# Fitting a minibinder to bacterial HU

The surface we are looking at is mostly helical, with leucine, isoleucine, alanine and tryptophan side chains set among charged ones. It belongs to HU, a bacterial DNA-binding protein.

The target sequence: MNKADLAAVIADHLGLHKKQGEDIVDALQWAVTDALARQEEVTIAGFGTFSSRVRSARMGVNPRRPSERIRVPEVLVPKFKAGKALKDALKASHRAGGSSASASVEPVSSMSPPTALPGDSPSSI

The starting minibinder, 81 residues long: SGSEEAEILAIIAELKRQARGVESELIKFLLALLEAMGRGLREYIRENAGNPGAEREIREKRSLFRKVASLIAQLIRKAKQ

Modelled complex:
């Protein structure tokens, strides 16, 4: 499932045009990327938390000149910590051994309201 | 703050005004998303003030911001019919 496929699922679920679903996915990707770049967390209740952390600067080896040491600068790396509901859904799916017991219900309705994202999915209309 | 920042804030304020009295979790969700996008875009513009290398990315981010804003406006109008 690529980004376009995900957008189509969202659009169908919400009764939107496919292009509108694509805009939502693009917006979500951008909002999460931007928040993590600012070292802010994005929590979707029941799904998980996106975060970033600094990997400390260190001394490394120049791969072209192994006897030469270089400073490897600190870098910001992304992290995801899965929530309980997501973990439980995966356990149920794996135990079922391929019955389509996947959680087709998106946890979007339980999104937390960080300053970047809303707290709830809307009901129809 | 340039005229770009003022436009972002004005769009959000107008949509929030139009959404008053509208009960829709989808509209609430999209408004919160738009606010997050607006904050990030304004910060990016400020951090890249005077940087011509950032113009394309700013333009792309503004385009997406406007697309989400347009979707929200459409949904508000539909909800009021």
């Amino acid at each position: 499932m690529n980004k376009a496929d995900l957008a189509a699922v969202i659009a169908d679920h919400l009764g939107l045009h496919k292009k509108q679903g694509e805009d939502i996915v693009d917006a979500l990707q951008w909002a999460v990327t931007d928040a993590l770049a600012r070292q802010e967390e994005v929590t979707i209740a029941g799904f998980g938390t996106f975060s970033s952390r600094v990997r400390s600067a260190r001394m490394g080896v120049n791969p072209r000149r192994p006897s030469e040491r270089i400073r490897v600068p600190e870098v910001l790396v992304p992290k995801f910590k899965a929530g309980k509901a997501l973990k439980d859904a995966l356990k149920a799916s794996h135990r079922a051994g391929g019955s389509s017991a996947s959680a087709s219900v998106e946890p979007v309705s339980s999104m937390s309201p960080p300053t970047a994202l809303p707290g709830d999915s809307p009901s129809s209309i | 703050s340039g005229s770009e920042e003022a436009e972002i804030l004005a769009i959000i304020a107008e949509l929030k005004r139009q959404a008053r009295g509208v009960e829709s979790e989808l509209i609430k969700f999209l408004l919160a998303l738009l606010e997050a996008m607006g904050r990030g875009l304004r910060e990016y513009i400020r951090e890249n003030a005077g940087n011509p290398g950032a113009e394309r990315e700013i333009r792309e981010k503004r385009s997406l911001f406007r697309k989400v804003a347009s979707l929200i406006a459409q949904l508000i109008r539909k909800a009021k019919q």

Every structure and every change in binding here came from a computer prediction, not a measurement.

The binder met HU with its second and third helices. From helix 2, L26, L30, L33 and M37 lay along target L14, I24, A27, L28 and W30, while E43 and E47 paired with target R38. Helix 3 ran alongside, from K61 on target W30 to Q74 on target Q20. Each variant was built on the best design so far, which I'll call the working design, and compared with it.

## S24→D, E25→Q and V68→R

Binder S24, in a loop, and E25, in helix 2, had no lasting contact with HU, while V68 in helix 3 grazed target D23 and A27. Grafting these mutations onto the working design greatly loosened its predicted grip. No reliable complex emerged. Arginine may have been too bulky at 68, though the other mutations could share the blame.

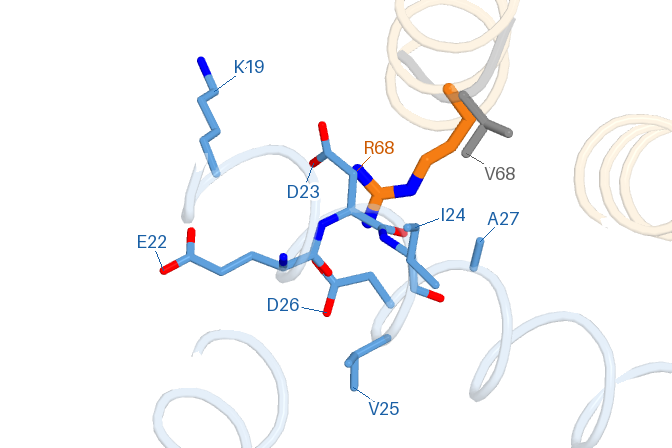
V68→R laid onto the earlier pose near target D23 and A27, with the old side chain gray, the new one orange and target residues blue. The close-ups each come from a single predicted structure, whose polar contacts are dashed; the text goes by what most predictions agree on, which may be fewer bonds.

## V68→H and L71→E

This variant changed V68 together with L71, a turn along helix 3, which rested on target L16 and I24. The prediction classed it as strongly affinity-reducing. The binder could not be placed with confidence, plausibly because glutamate is costly to bury against hydrocarbon, although histidine may also have fitted poorly.

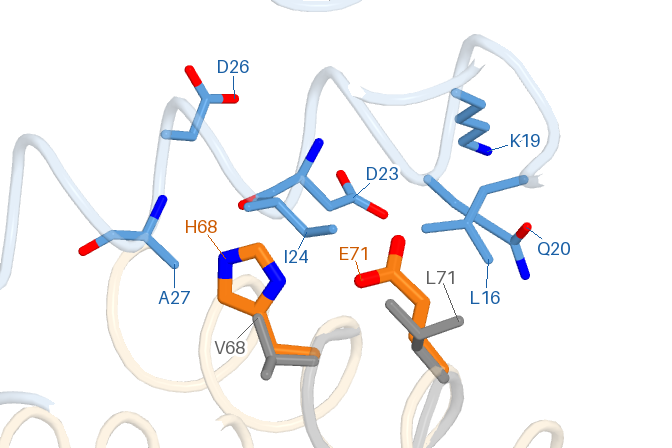
L71→E and V68→H laid onto the earlier pose, near target L16, D23, I24 and A27.

## M37→Y and E43→D

In helix 2, M37 lay against target A27 and W30, and E43 formed a salt bridge with target R38. According to the prediction, the variant bound about as well as the working design, which I therefore still use as our reference. The pose shifted, and tyrosine also reached target A31, while the shorter aspartate touched R38 without the bridge. Perhaps these effects cancelled, or neither mattered much.

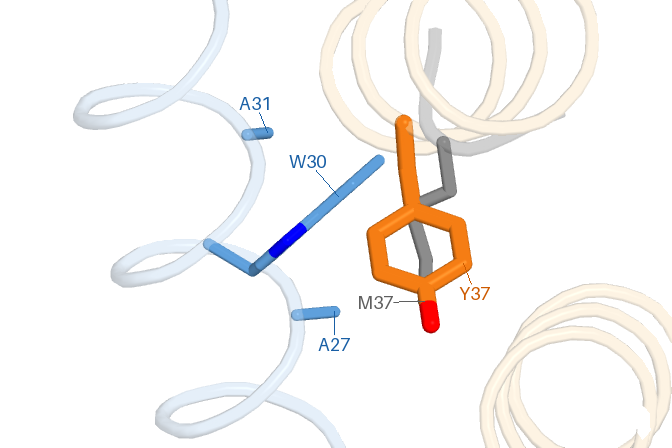
M37→Y beside target A27, W30 and A31.

## E25→K and K78→R

Neither E25 in helix 2 nor K78 in helix 3 touched HU consistently. Modelled in the complex, this variant was seemingly a stronger binder, and it became the working design. The pose shifted and R78 brushed target L14, G15 and L16, while K25 still had no steady partner. Such light contacts don't explain the gain or tell us which mutation supplied it.

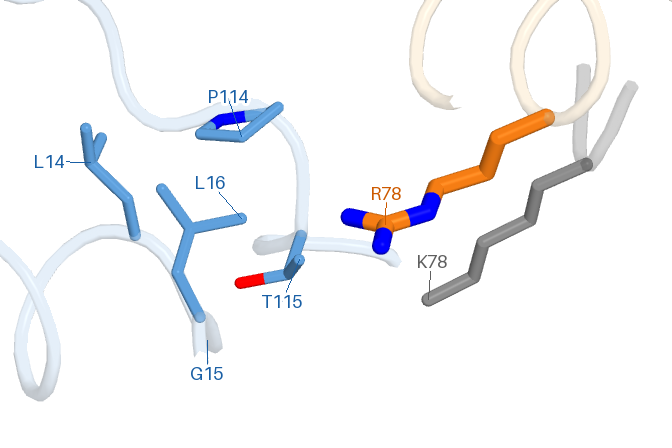
K78→R near target L14, G15 and L16.

## L71→I

Binder L71 sat on target L16 and I24, and isoleucine offered the same size with a different branch point. The computed verdict was that L71→I strengthened binding, so it was carried forward. I71 kept both partners and added target Q20, and binder R78 gained a hydrogen bond to the backbone of target L14. Branching nearer the main chain probably fitted this patch more snugly.

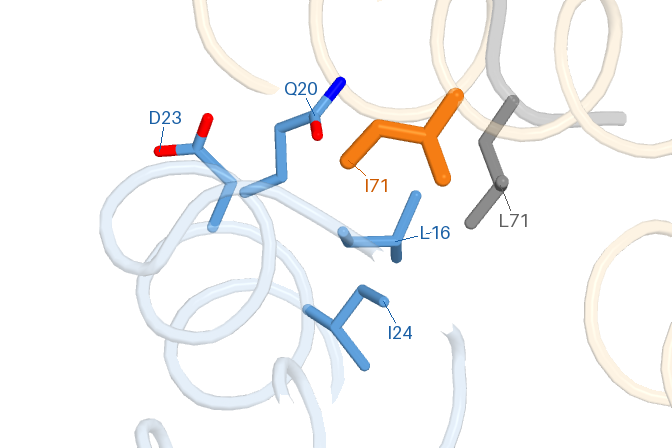
L71→I among target L16, Q20 and I24.

## G40→R and K78→R's successor, R78→M

G40 in helix 2 skimmed target D34 and R38, and binder R78 hydrogen-bonded to the backbone of target L14 and G15. The predicted outcome for engagement was a loss. R40 met target W30 and formed a salt bridge with D34, but brought positive charge close to R38. Methionine could not keep the backbone bonds, and binder L41 and E43 lost packing. Any of these costs might have outweighed the new bridge.

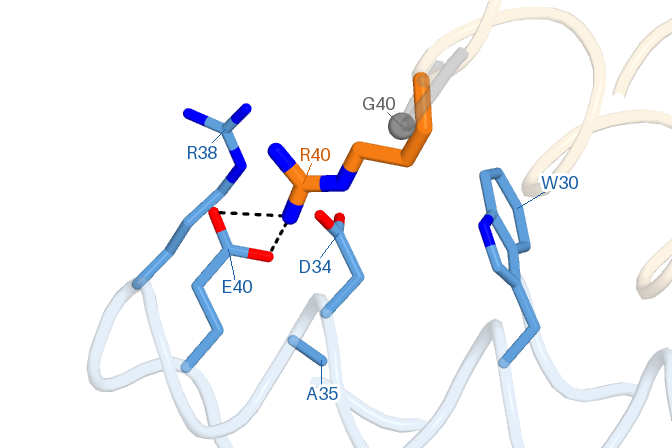
G40→R near target W30, D34 and R38.

## E43→R

Here the charge was reversed at binder E43, a salt-bridge partner of target R38. Putting E43→R into the working design left its predicted grip essentially unchanged, and the mutation was not kept. Arginine still leaned on R38 despite their like charges, suggesting that the bridge had contributed little.

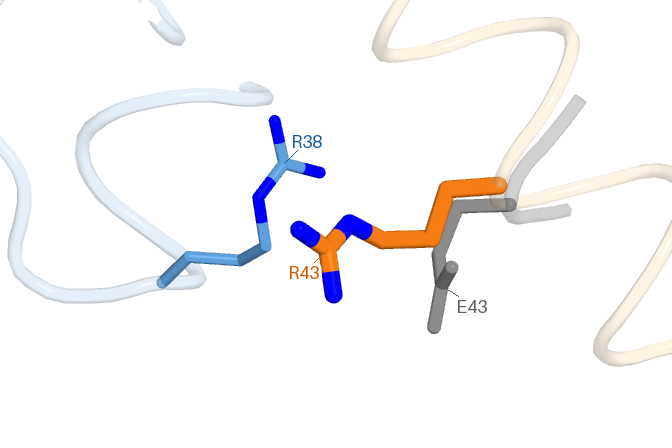
E43→R beside target R38.

## M37→Y

Binder M37, resting on target A27 and W30, now changed alone. This mutant was classed as roughly neutral for predicted affinity and was set aside. Tyrosine again added target A31, the pose shifted, and binder V68 settled against target D23. A broader footprint apparently did not amount to a better fit.

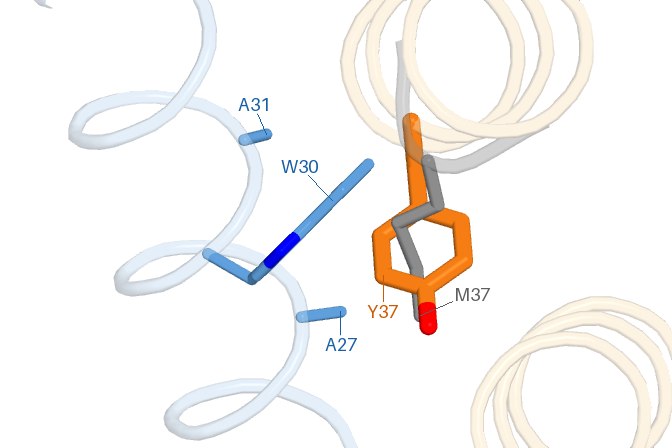
M37→Y with target A27, W30 and A31.

## L41→F, K67→Q and I71→K

Binder L41 touched target W30, K67 lay on target D23 near the like-charged K19, and I71 covered target L16, Q20 and I24. The variant was predicted to bind far worse than the working design. It gave no trustworthy pose. I suspect the lysine at 71, since a charge there had accompanied a similar collapse before, but neither case isolated it.

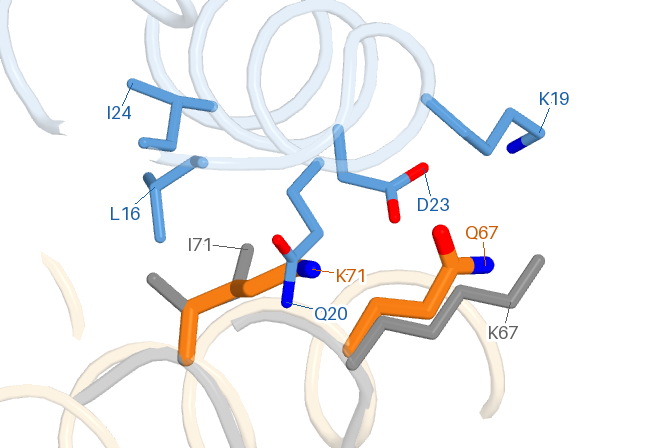
I71→K and K67→Q laid onto the earlier pose, near target L16, K19, D23 and I24.

## L26→F, G40→Y and L64→H

In helix 2, L26 touched target L14 and G40 skimmed target D34 and R38. In helix 3, L64 nestled against target D23, D26 and A27. The modelled variant appeared to be a much weaker binder. Yet F26 kept its partner, Y40 lay on target D34, A35 and R38, and H64 added a hydrogen bond to the D23 backbone. Binder L41 did lose target W30, but the contacts hardly explain so large a drop.

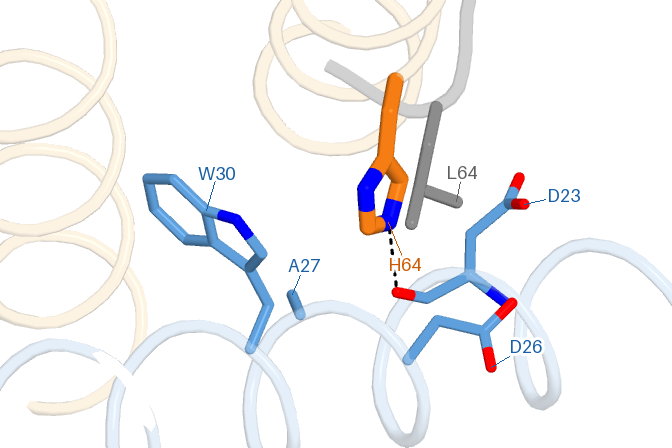
L64→H near target D23, D26 and A27.

## E47→R, I71→A and Q74→H

Binder E47 paired with target R38, I71 covered target L16, Q20 and I24, and Q74 hydrogen-bonded to that same Q20. The expectation from modelling was that these mutations sharply weakened binding. R47 lost steady contact, A71 reached only Q20, and H74 merely brushed L16. Binder L75 picked up L16, while E43 stopped packing against R38. Losing polar links and hydrophobic bulk together probably cost too much.

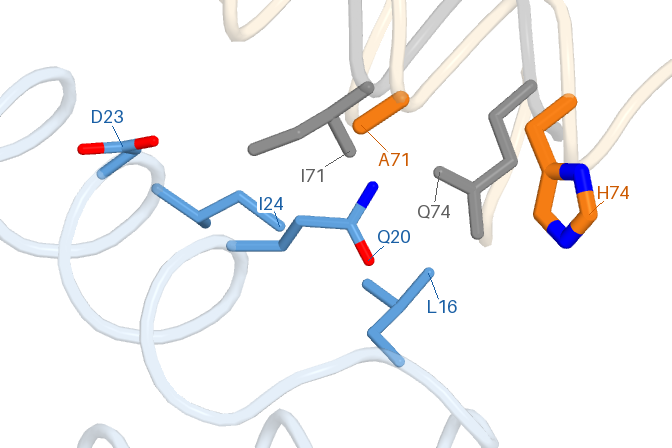
I71→A and Q74→H near target L16, Q20 and I24.

## A36→M, M37→Y and E43→R

All three sat in helix 2, where A36 had no stable contact, M37 touched target A27 and W30, and E43 paired with target R38. The computed result for engagement was an improvement, and this became the working design.

M36 reached target A31 and V42, Y37 added A31, and R43 bridged to target D34 while staying beside R38. As the pose shifted, binder F29 met target I44 and V68 met target D23, while binder L33 and L41 eased off target A27 and W30, respectively. Methionine's long, nonpolar reach is a tempting explanation, since the other mutations had been neutral singly. But it was never tried alone, and the three may have cooperated.

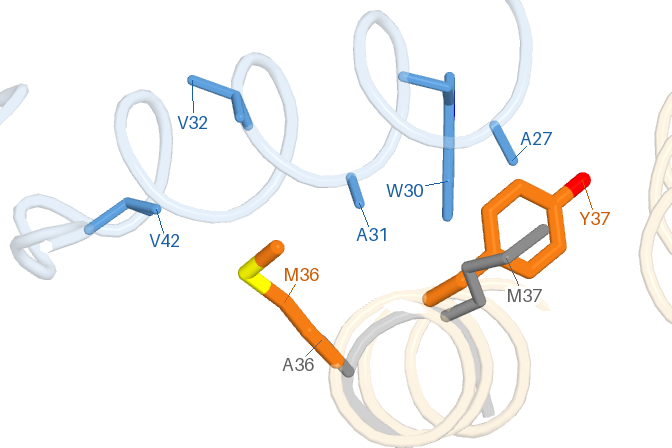
M37→Y and A36→M near target W30, A31 and V42.

## M36→H, G40→Y and Q74→R

Binder M36 lay on target A31 and V42, G40 grazed target W30, D34 and R38, and Q74 bonded to target Q20. Adding these mutations greatly slackened the working design's predicted hold. No dependable pose remained. A polar ring on a nonpolar patch, crowding at 40 and a disturbed hydrogen bond are all possible causes.

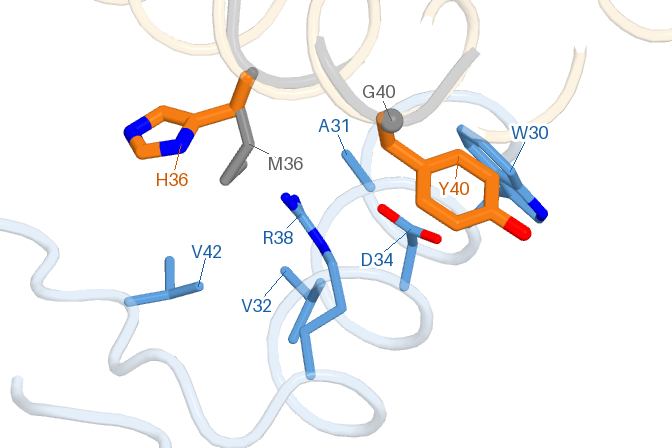
M36→H and G40→Y laid onto the earlier pose, near target A31, D34, R38 and V42.

## R43→D

Binder R43 bridged to target D34 and rested against target R38. The prediction put this mutant in the affinity-neutral class, so arginine stayed. Aspartate bridged to R38 instead, suggesting that either charge could find a partner here. Binder F29 traded target I44 for P113 and P114 in HU's tail, and binder A32 also met P113.

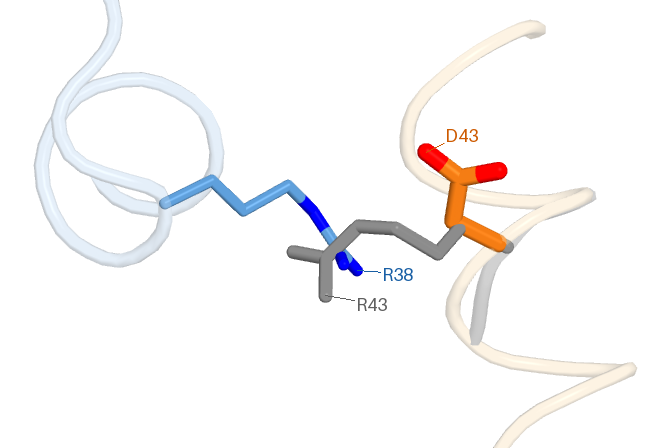
R43→D beside target R38, with the old binder laid onto the new pose.

## L30→M

By now, L30 in helix 2 only grazed target I24. The variant was predicted to bind much like the working design, and leucine stayed. Methionine made fuller contact with I24, but either nonpolar chain seemed adequate.

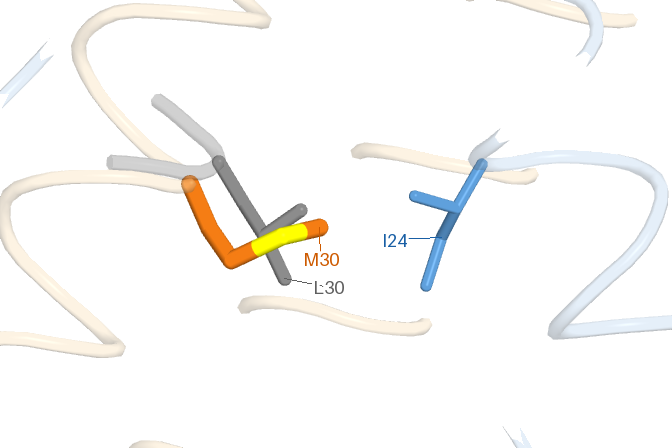
L30→M beside target I24.

## L33→F

L33, in helix 2, rested on target L28. In the modelled complex, the phenylalanine variant looked like a weaker binder. The ring kept L28 and added target A27, while binder K25 and F29 touched HU's tail. Those gains don't account for the loss, though a rigid ring may have suited the space less well.

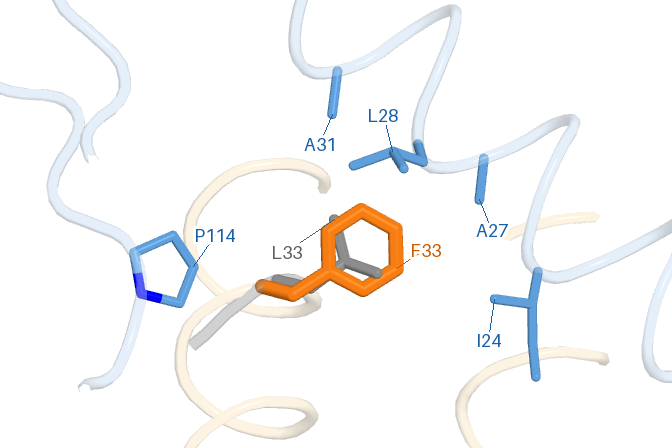
L33→F near target A27 and L28, with the old binder laid onto the new pose.

## L33→F, G40→A and Q74→E

Binder L33 touched target L28, G40 skimmed target W30, D34 and R38, and Q74 bonded to target Q20. The prediction was that this trio greatly weakened binding. F33 met target A27, L28 and P114, A40 pressed on W30 and D34, and E74 kept the hydrogen bond. Tail contacts appeared again, but binder M36 lost target A31 and V68 lost target D23. Extra bulk may have unseated the helices, and phenylalanine alone had cost less.

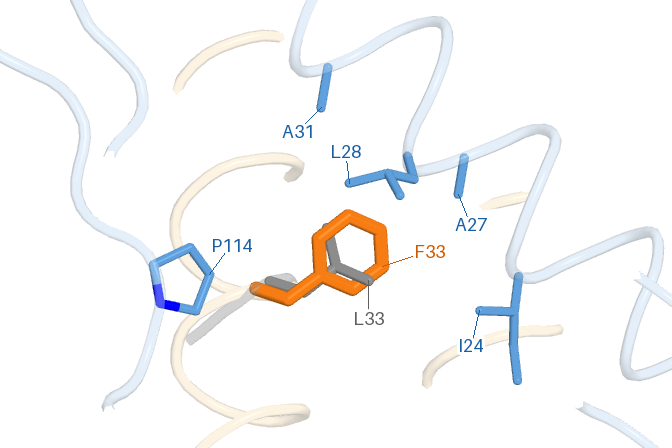
L33→F near target A27, L28 and P114, with the old binder laid onto the new pose.

## G53→E

G53, in helix 3, had no regular partner on HU. The predicted effect on engagement was negligible, and glycine stayed. Glutamate found no partner either, presumably because it lay outside the interface. Binder F29 and A32 touched the target's tail prolines without evident benefit.

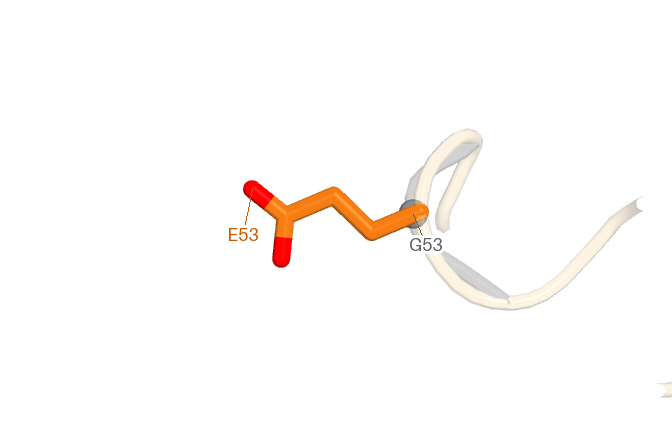
G53→E with the old binder laid onto the new pose and no target residue near enough to draw.

## L33→I, L41→Y and K61→E

Binder L33 sat on target L28, while L41 brushed target W30 and K61 lay against it. Introducing these mutations loosened the working design's predicted grip. I33 added target A27, and Y41 and E61 kept similar contacts, but binder Y37 lost target A31. Altered branching at 33 might have nudged the helix, or tryptophan's electron-rich ring might have preferred lysine to glutamate.

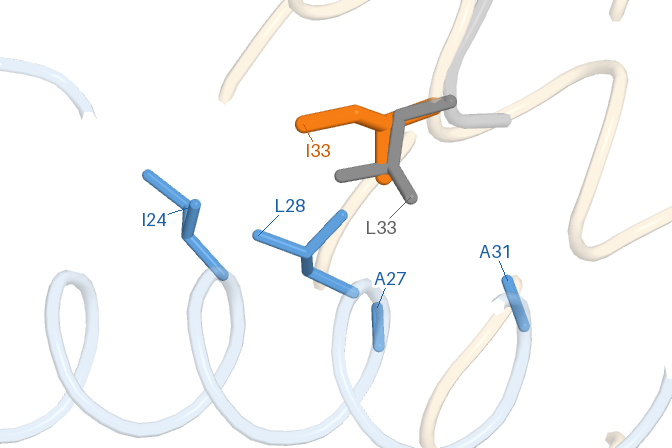
L33→I near target A27, L28 and A31.

## The design with E25→K, A36→M, M37→Y, E43→R, L71→I and K78→R

The best design overall carried these six mutations. Its interface was modelled with confidence, and it was predicted to bind far better than the start.

Its sequence: SGSEEAEILAIIAELKRQARGVESKLIKFLLALLEMYGRGLRRYIRENAGNPGAEREIREKRSLFRKVASIIAQLIRRAKQ

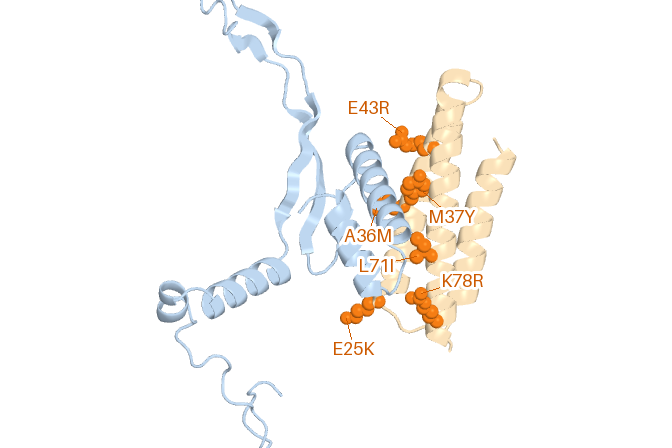
The whole final complex, with HU pale blue, the binder pale orange and side chains that differ from the start as orange spheres.

So what did HU want from a binder? The predictions favored a nonpolar face on helix 2, with L26 on target L14, F29 on target I44, L33 on target L28, M36 on target A31 and V42, and Y37 on target A27, W30 and A31. On helix 3, they favored isoleucine over leucine at 71, against target L16, Q20 and I24, with binder L64 and V68 lying along the target helix.

Around that core, the favored design kept K61 on target W30 and K67 on target D23, with hydrogen bonds from Q74 to target Q20 and from R78 to the backbone of target L14 and G15. Binder position 43 accepted either charge, and 30 took leucine or methionine.

The predictions argued against phenylalanine at binder position 33. Less certainly, because these mutations came in groups, they disfavored a charged or tiny residue at 71, large polar residues at 64 or 68, and anything bigger than glycine at 40. Above all, they seemed to favor side chains that fitted the space, since added contacts often brought no predicted gain.